Side-chain substitutions in a minibinder against an Olee1-like protein

The starting design was a minibinder of 63 residues: QQLEKKKKYRFYFKKNGKKYQKERIFYDGYNPESILDNLKELFKDYPDYKFFDSVEFIEDVYQ

Its target was an Olee1-like protein from Malpighiales: MAKSYLIALCFYSILSYAYADSWMVEGKVYCDSCRVEFETKLTQSLPGATVRLECRERDNGTVTYTVEGISDSKGSYHMEVPGEHEDEICEVKTVKSSREDCGEPFKGNVRARILLTKNVGVLGRRRFANPLGFMTKKPHTECNKVLEDMGFLPSEVEL

This is the structural model for those sequences.
Amino acid sequence: MAKSYLIALCFYSILSYAYADSWMVEGKVYCDSCRVEFETKLTQSLPGATVRLECRERDNGTVTYTVEGISDSKGSYHMEVPGEHEDEICEVKTVKSSREDCGEPFKGNVRARILLTKNVGVLGRRRFANPLGFMTKKPHTECNKVLEDMGFLPSEVEL
Amino acid sequence: QQLEKKKKYRFYFKKNGKKYQKERIFYDGYNPESILDNLKELFKDYPDYKFFDSVEFIEDVYQ
Repeated sequence: MAKSYLIALCFYSILSYAYADSWMVEGKVYCDSCRVEFETKLTQSLPGATVRLECRERDNGTVTYTVEGISDSKGSYHMEVPGEHEDEICEVKTVKSSREDCGEPFKGNVRARILLTKNVGVLGRRRFANPLGFMTKKPHTECNKVLEDMGFLPSEVEL
Repeated sequence: QQLEKKKKYRFYFKKNGKKYQKERIFYDGYNPESILDNLKELFKDYPDYKFFDSVEFIEDVYQ
């Protein structure tokens, strides 16, 4: 009786630990075929890319947590982050591309800040990071036309 | 329900000596000067188009 109770109590404690609060950090990785550091209709999902979440103390920059994820067949990643991180700066960054032809890191948009706190008006513990990516060595030949269609250039005027 | 915070920017560019502008909305945390530099590089071989002159922040938007 007492031994069975102690074994059940230990097992219950293990189950309680397995249900500990965790954040789910999600995002997408893409191949930037126009080298513009944002998505266009010529971007491609980038499966098999490695990303890293790092959380750091706000005052001294000490790393408190790190985890890596790999993007799935749709270019999406899902990283479980245990614990409370609301007083920390957490960022997702790209680490390694899965494609040799699309492996150049971004220069300006290399990190996505993510808020691991309940104080942002988002229900639940799923948090979505801004899209991140890698660039091709050369722009796709259609990039100028695509950017015209997005309004970054005047369309060829027929006036 | 809370809307996602984004930022509106105004890009200034020239074509054939005339000045144009276009507003664009990007995710919060995007670097607009880096985007401008990348656009300049993309069009560097088009000398008739000194397109991407400057960028300025306009306002926060919620979508």

The binder's first helix lay against the target, with Ser34 and Asn38 hydrogen bonding to target Glu37, and Leu39, Leu42 and Phe43 covering a hydrophobic patch around target Leu147 and Phe152. Its second strand and the following loop reached target Phe38 and Asn130. All structures, and all gains, losses and ties in binding, were computed rather than measured.

1. The Tyr27Phe mutant showed essentially unchanged predicted binding. On the binder's second strand, either ring rested against target Asn130 and Pro131, suggesting that the hydroxyl added little. The starting design remained the current lead.

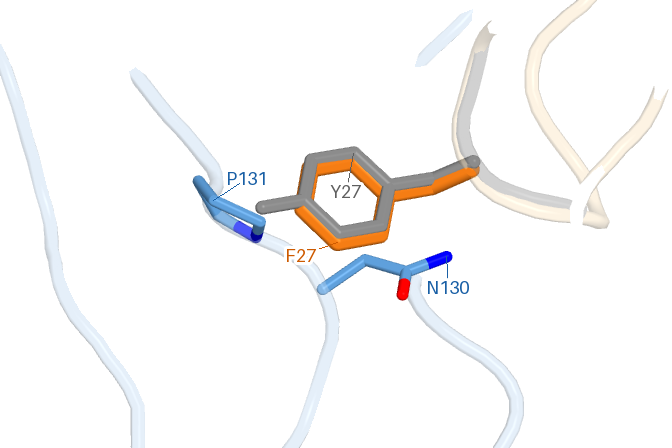
Tyr27Phe beside target Asn130 and Pro131, with the old side chain gray, the new one orange and target residues blue. The close-ups each come from a single predicted structure, whose polar contacts are dashed; a bond that most other predictions lack is treated as absent in the text.

2. Against the current lead, Gly29Asn won on predicted affinity. The loop glycine had only grazed target Asn109. Asparagine hydrogen bonded to target Asn109, Asn130 and the Arg111 backbone and touched Ala112, while binder Tyr30 gained a bond to target Glu39. An amide, both donor and acceptor, probably suited this polar surface. The substitution was kept.

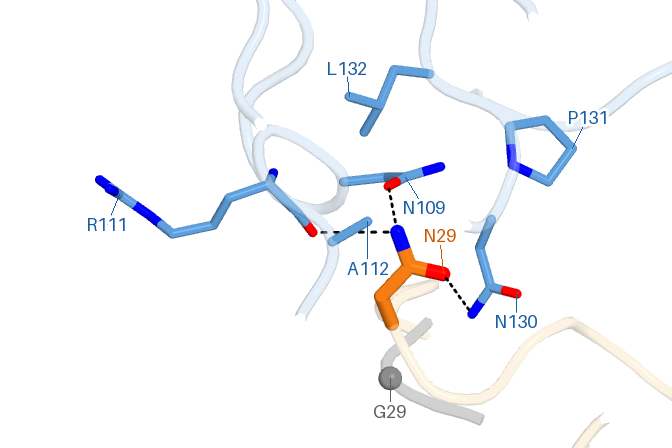
Gly29Asn with target Asn109, Arg111, Ala112 and Asn130.

3. My read on the prediction for Tyr46Phe with Tyr49Phe: probably no real difference. Both loop rings kept their respective partners, target Asn144 and Leu153. The hydrogen bond from binder Tyr46 to target Asn144 vanished, apparently at little cost. The pair was not adopted.

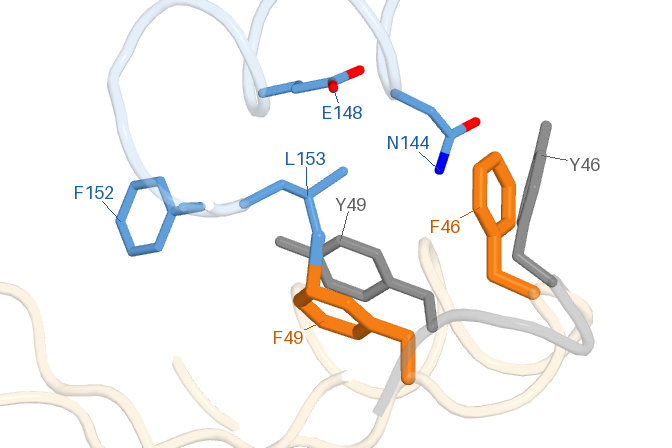
Tyr46Phe and Tyr49Phe near target Asn144 and Leu153.

4. The binder bearing Phe43Asn was predicted to perform like the current lead. This helix position gave up packing against target Asn144, Leu147 and Leu153. Binder Leu39 picked up target Leu147 as binder Leu42 lost it, but the contacts did not fully explain the tolerance. Phe43 stayed.

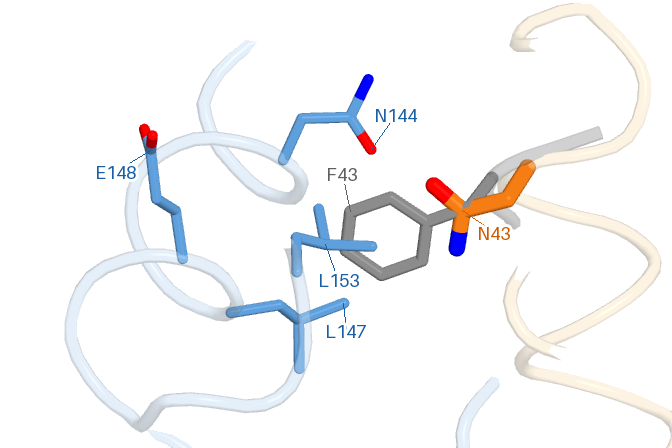
Phe43Asn with target Asn144, Leu147 and Leu153.

5. After Asn38Tyr, the binder was expected to bind far more loosely. Tyrosine on the helix still lay against target Arg35 and Val36 but lacked asparagine's hydrogen bond to Glu37. Binder Ser34 and Tyr30 also lost their bonds to target Glu37 and Glu39. Disruption of this polar network was the likely cost, and Asn38 stayed.

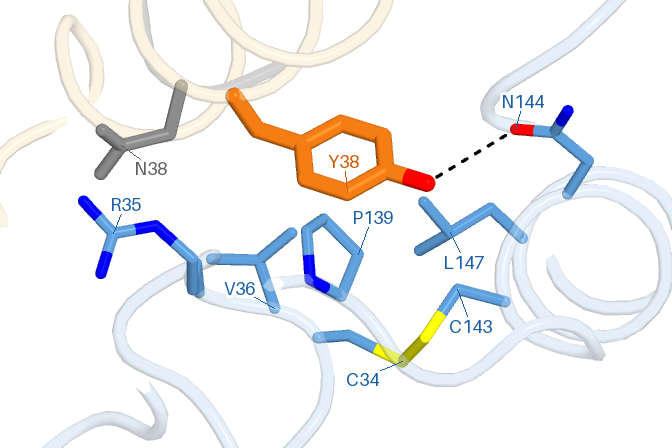
Asn38Tyr near target Cys34, Arg35 and Val36.

6. The Glu4Met mutant showed improved predicted binding. Glutamate on the first strand had made no lasting contact, whereas methionine reached target Asn130. Binder Gln2 also settled against target Phe128 and hydrogen bonded to its backbone. A flexible, uncharged side chain may have let this end of the binder lie closer. Met4 joined Asn29 in the current lead.

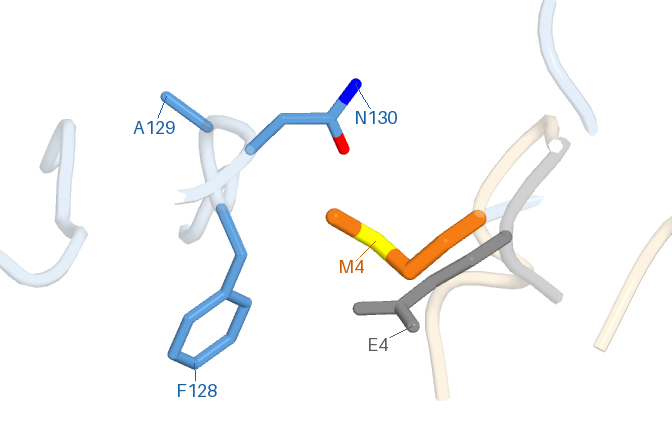
Glu4Met beside target Phe128, Ala129 and Asn130.

7. Against the current lead, Leu42Val lost heavily on computed affinity. Leucine had extended from the helix to target Pro139, Cys143 and Leu147, with its backbone hydrogen bonded to target Asn144. Valine, also hydrophobic but a carbon shorter, only skimmed the patch, so reach probably mattered. Leu42 was retained.

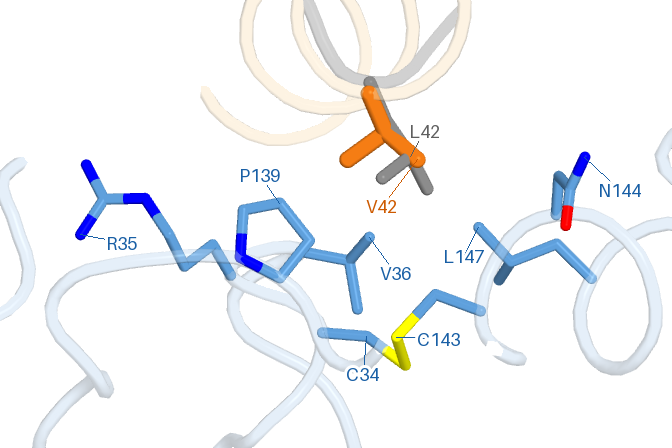
Leu42Val with target Pro139, Cys143, Asn144 and Leu147.

8. My read on the model of Ile35Thr: probably a large loss in affinity. This helix position still touched target Phe38 and even gained a hydrogen bond to the target Val36 backbone. However, binder Met4 and Asn29 lost packing against target Asn130, and binder Tyr30 lost its bond to target Glu39. A smaller, polar side chain may have seated the binder less well over the aromatic ring. Ile35 stayed.

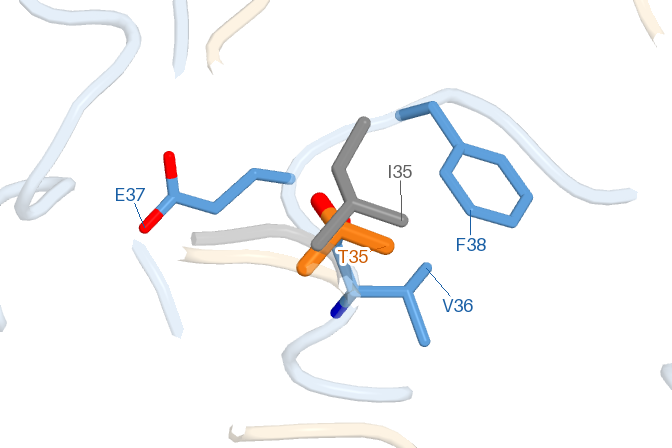
Ile35Thr beside target Val36, Glu37 and Phe38.

9. The binder bearing Lys15Tyr and Leu42Val matched the current lead in predicted binding. On the first strand, tyrosine replaced lysine's glancing contacts with packing against target Leu153 and Pro154. Valine kept only target Leu147 of leucine's partners. Since Leu42Val alone had been costly, the tyrosine seemed to compensate. Neither was carried forward.

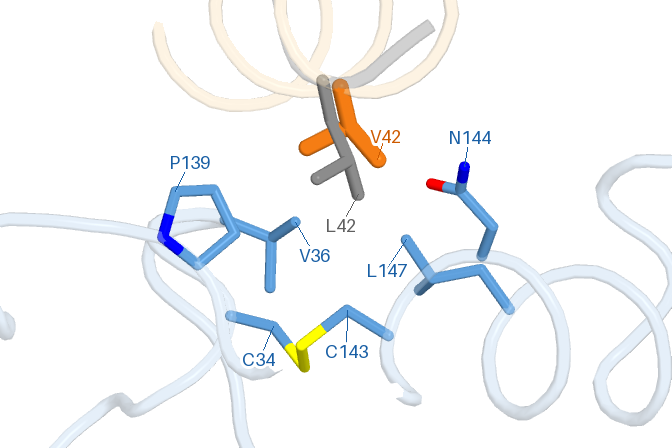
Leu42Val near target Pro139, Cys143 and Leu147.

10. After Asn29Ile and Tyr30Phe, the binder was predicted to bind much more weakly. Isoleucine touched target Arg111 and Ala112 but made none of asparagine's hydrogen bonds. Phenylalanine stayed on target Phe38 but lost the bond to Glu39. New bonds from the loop's backbone to target Asn109 apparently could not replace these polar groups, though neither substitution could be blamed alone. Both were dropped.

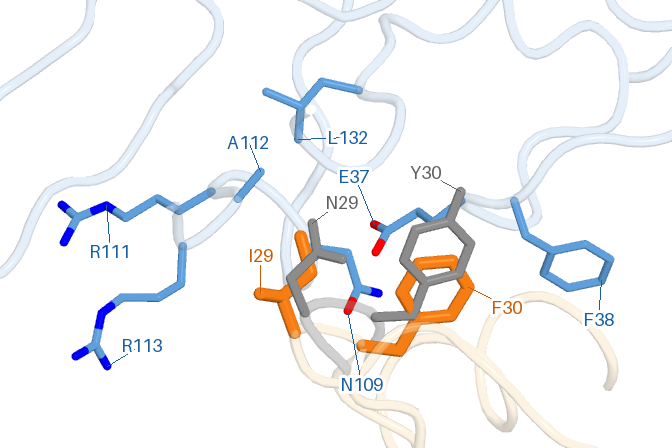
Asn29Ile and Tyr30Phe with target Phe38, Asn109, Arg111 and Ala112.

11. The mutant combining Lys22Val and Asn29Ser showed improved computed binding. On the second strand, valine traded lysine's hydrogen bond to the target Gly151 backbone for packing against Gly151 and Phe152, and binder Arg24 gained packing against target Met150. Serine kept only target Asn130 of asparagine's partners. Added nonpolar contact may have helped, but neither substitution was tested alone. Both entered the current lead alongside Met4.

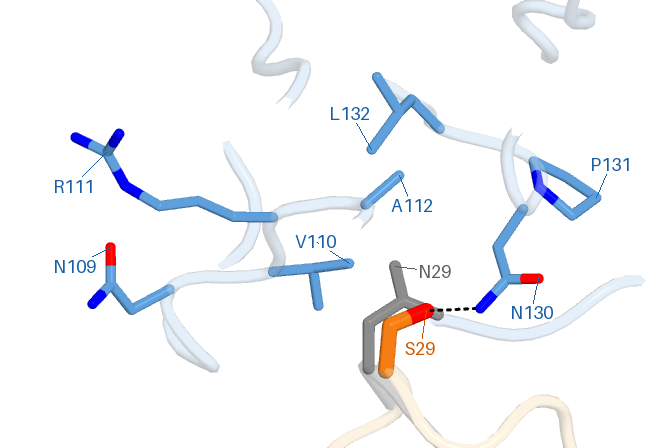
Asn29Ser with target Asn109, Arg111, Ala112 and Asn130.

12. Against the current lead, Asp48Gly tied on predicted affinity. Neither residue at this loop position made lasting contact with the target, which probably explained why removing the charge mattered so little. Asp48 stayed.

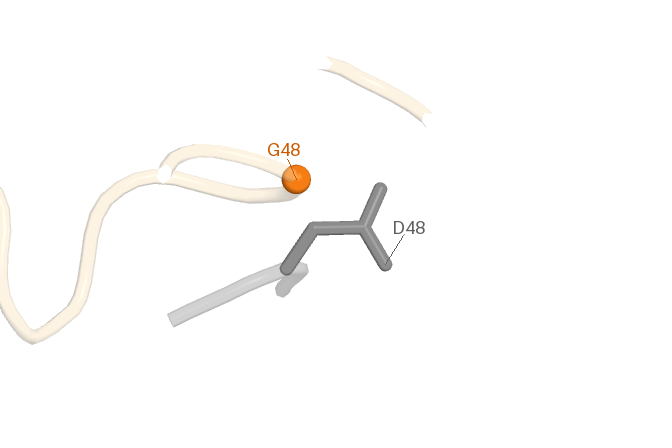
Asp48Gly, with no target residue near enough to draw.

13. My read on the prediction for Phe26Trp: probably a loss in affinity. The larger ring on the second strand kept target Phe38 and added Phe152, while binder Lys15 lost packing against target Glu156. These contacts did not clearly explain the decline. Phe26 was retained.

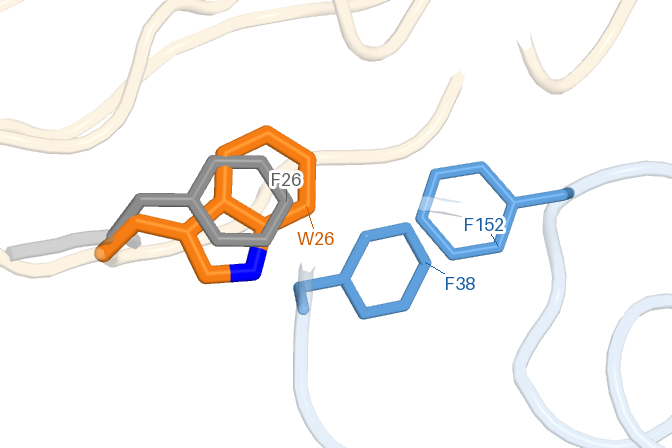
Phe26Trp with target Phe38 and Phe152.

14. The binder bearing Asn38Arg performed like the current lead in the calculations. Arginine replaced the hydrogen bond to target Glu37 with salt bridges to Glu37 and Glu104, but came near the positive target Arg35, which may have offset the benefit. Unlike tyrosine at this helix position, it preserved a polar link to target Glu37. Asn38 stayed.

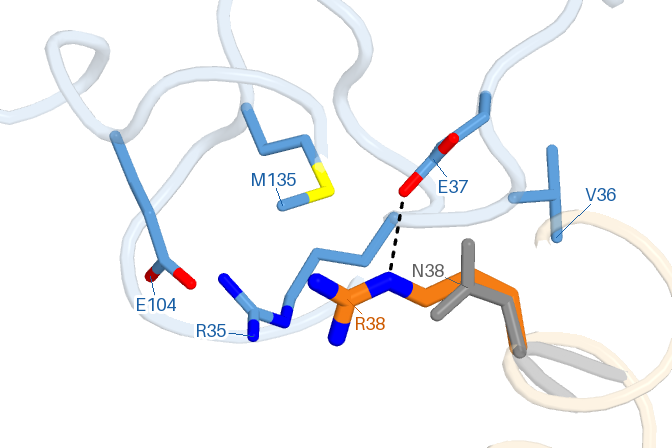
Asn38Arg with target Arg35, Glu37, Glu104 and Met135.

15. After Tyr30Trp, the binder was expected to bind far more loosely. Tryptophan in the loop still met target Phe38 and hydrogen bonded to the Glu37 backbone, but lost tyrosine's bond to target Glu39. That bond had also vanished in the mutant containing Tyr30Phe, suggesting that the hydroxyl mattered here. Binder Tyr30 stayed.

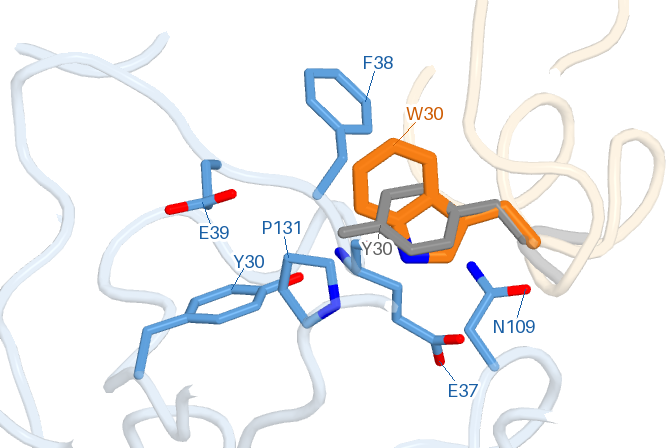
Tyr30Trp near target Glu37, Phe38, Glu39 and Asn109.

16. The mutant pairing Lys15Tyr with Asn31Asp showed about the same predicted binding. In the current lead, Lys15 formed a salt bridge with target Glu156 and a hydrogen bond to the Pro154 backbone; tyrosine simply rested on that proline. Aspartate in the loop touched target Gly108 without asparagine's bond to its backbone. New packing, including binder Tyr46 on target Leu153, may have balanced the losses. Neither substitution was kept.

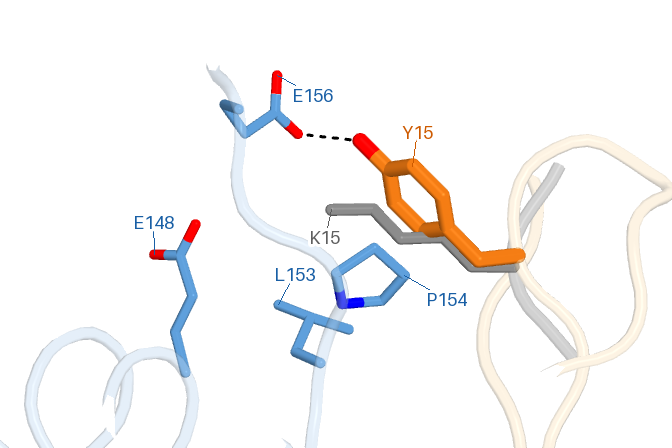
Lys15Tyr near target Leu153, Pro154 and Glu156.

17. Against the current lead, Lys15Tyr alone tied on modelled affinity. It again exchanged lysine's polar bonds for ring packing against target Pro154, apparently an even trade. Its seeming benefit beside Val42 did not appear in this background, and Lys15 stayed.

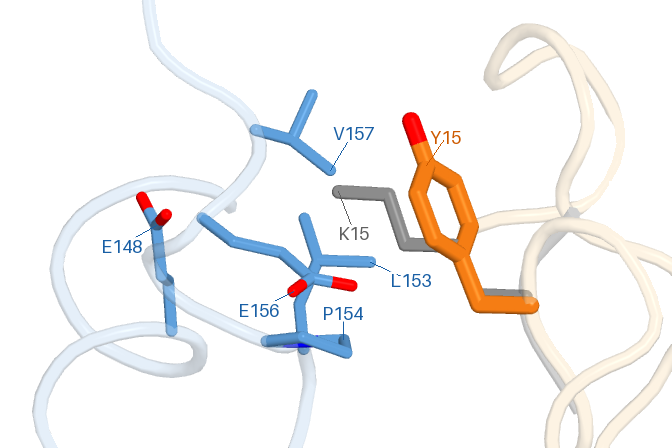
Lys15Tyr with target Leu153, Pro154, Glu156 and Val157.

18. My read on the model of Ser29Asn with Leu42Val: probably a loss in affinity. Asparagine restored the loop's bonds to target Asn109 and Arg111, but valine only brushed target Pro139 and Leu147. Binder Met4 and Arg24 also lost packing. Given its earlier result alone, valine was the likelier cause, though this pair did not isolate it. Both were dropped.

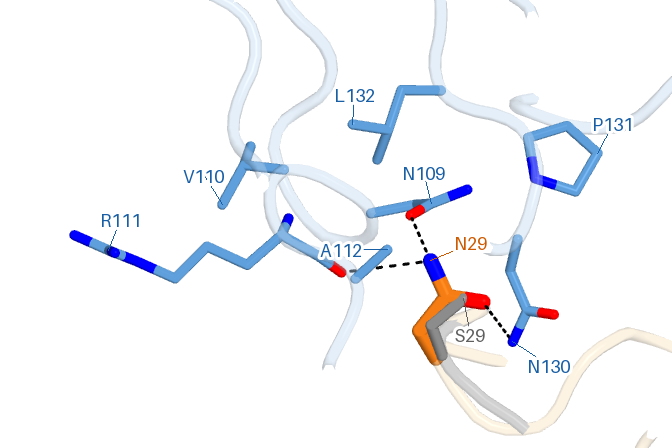
Ser29Asn with target Asn109, Arg111, Ala112 and Asn130.

19. After Phe52Tyr, the binder was predicted to bind much as before. The loop ring lost its contact with target Phe152, and binder Lys15 lost its salt bridge to target Glu156. The contacts did not explain why this cost so little. Phe52 stayed.

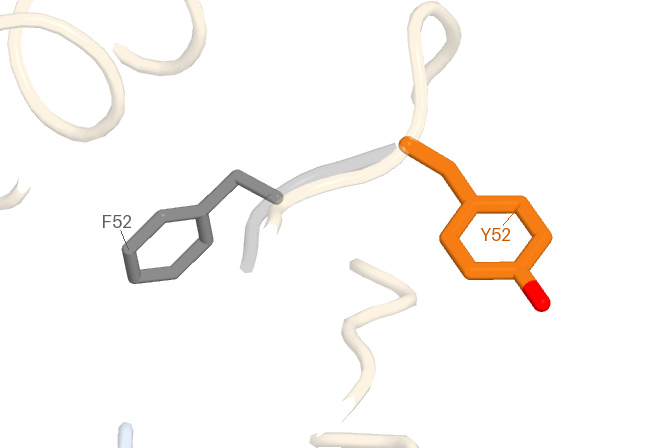
Phe52Tyr, with the old binder laid onto the new pose and no target residue near enough to draw.

The best design was mutant 11, carrying Glu4Met, Lys22Val and Gly29Ser relative to the start: QQLMKKKKYRFYFKKNGKKYQVERIFYDSYNPESILDNLKELFKDYPDYKFFDSVEFIEDVYQ

Its predicted binding was far better than that of the starting design, and its interface was modelled with confidence.

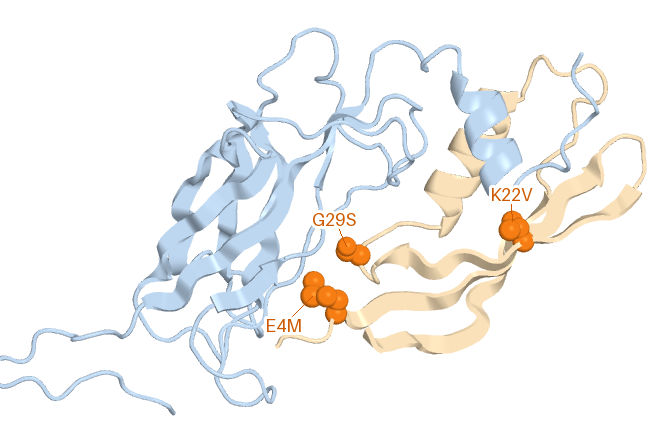
The final complex, with the target pale blue, the binder pale orange and side chains that differ from the start as orange spheres.

For the target's hydrophobic patch, the predictions favored nonpolar side chains with enough reach, notably leucine at binder position 42 against target Pro139, Cys143 and Leu147. Binder Phe11, Phe13, Val22 and Leu39 gathered around target Phe152. At target Phe38, they favored binder Phe26, Tyr30 and Ile35, with the tyrosine hydroxyl bonded to target Glu39.

On the polar surface, they favored a partner for target Glu37 at binder position 38, either asparagine or arginine. Beside target Asn130, they favored methionine at binder position 4 and a small hydrogen-bonding residue at 29, either asparagine or, together with Val22, serine. Binder positions 15, 27, 31, 43, 46, 48, 49 and 52 tolerated the substitutions tried.

The predictions argued against tryptophan at binder position 26 or 30, threonine at 35, tyrosine at 38, uncompensated valine at 42, and stripping the polar groups from 29 and 30 together. A larger ring or a new hydrogen bond was no assurance of better predicted binding when neighboring contacts were lost.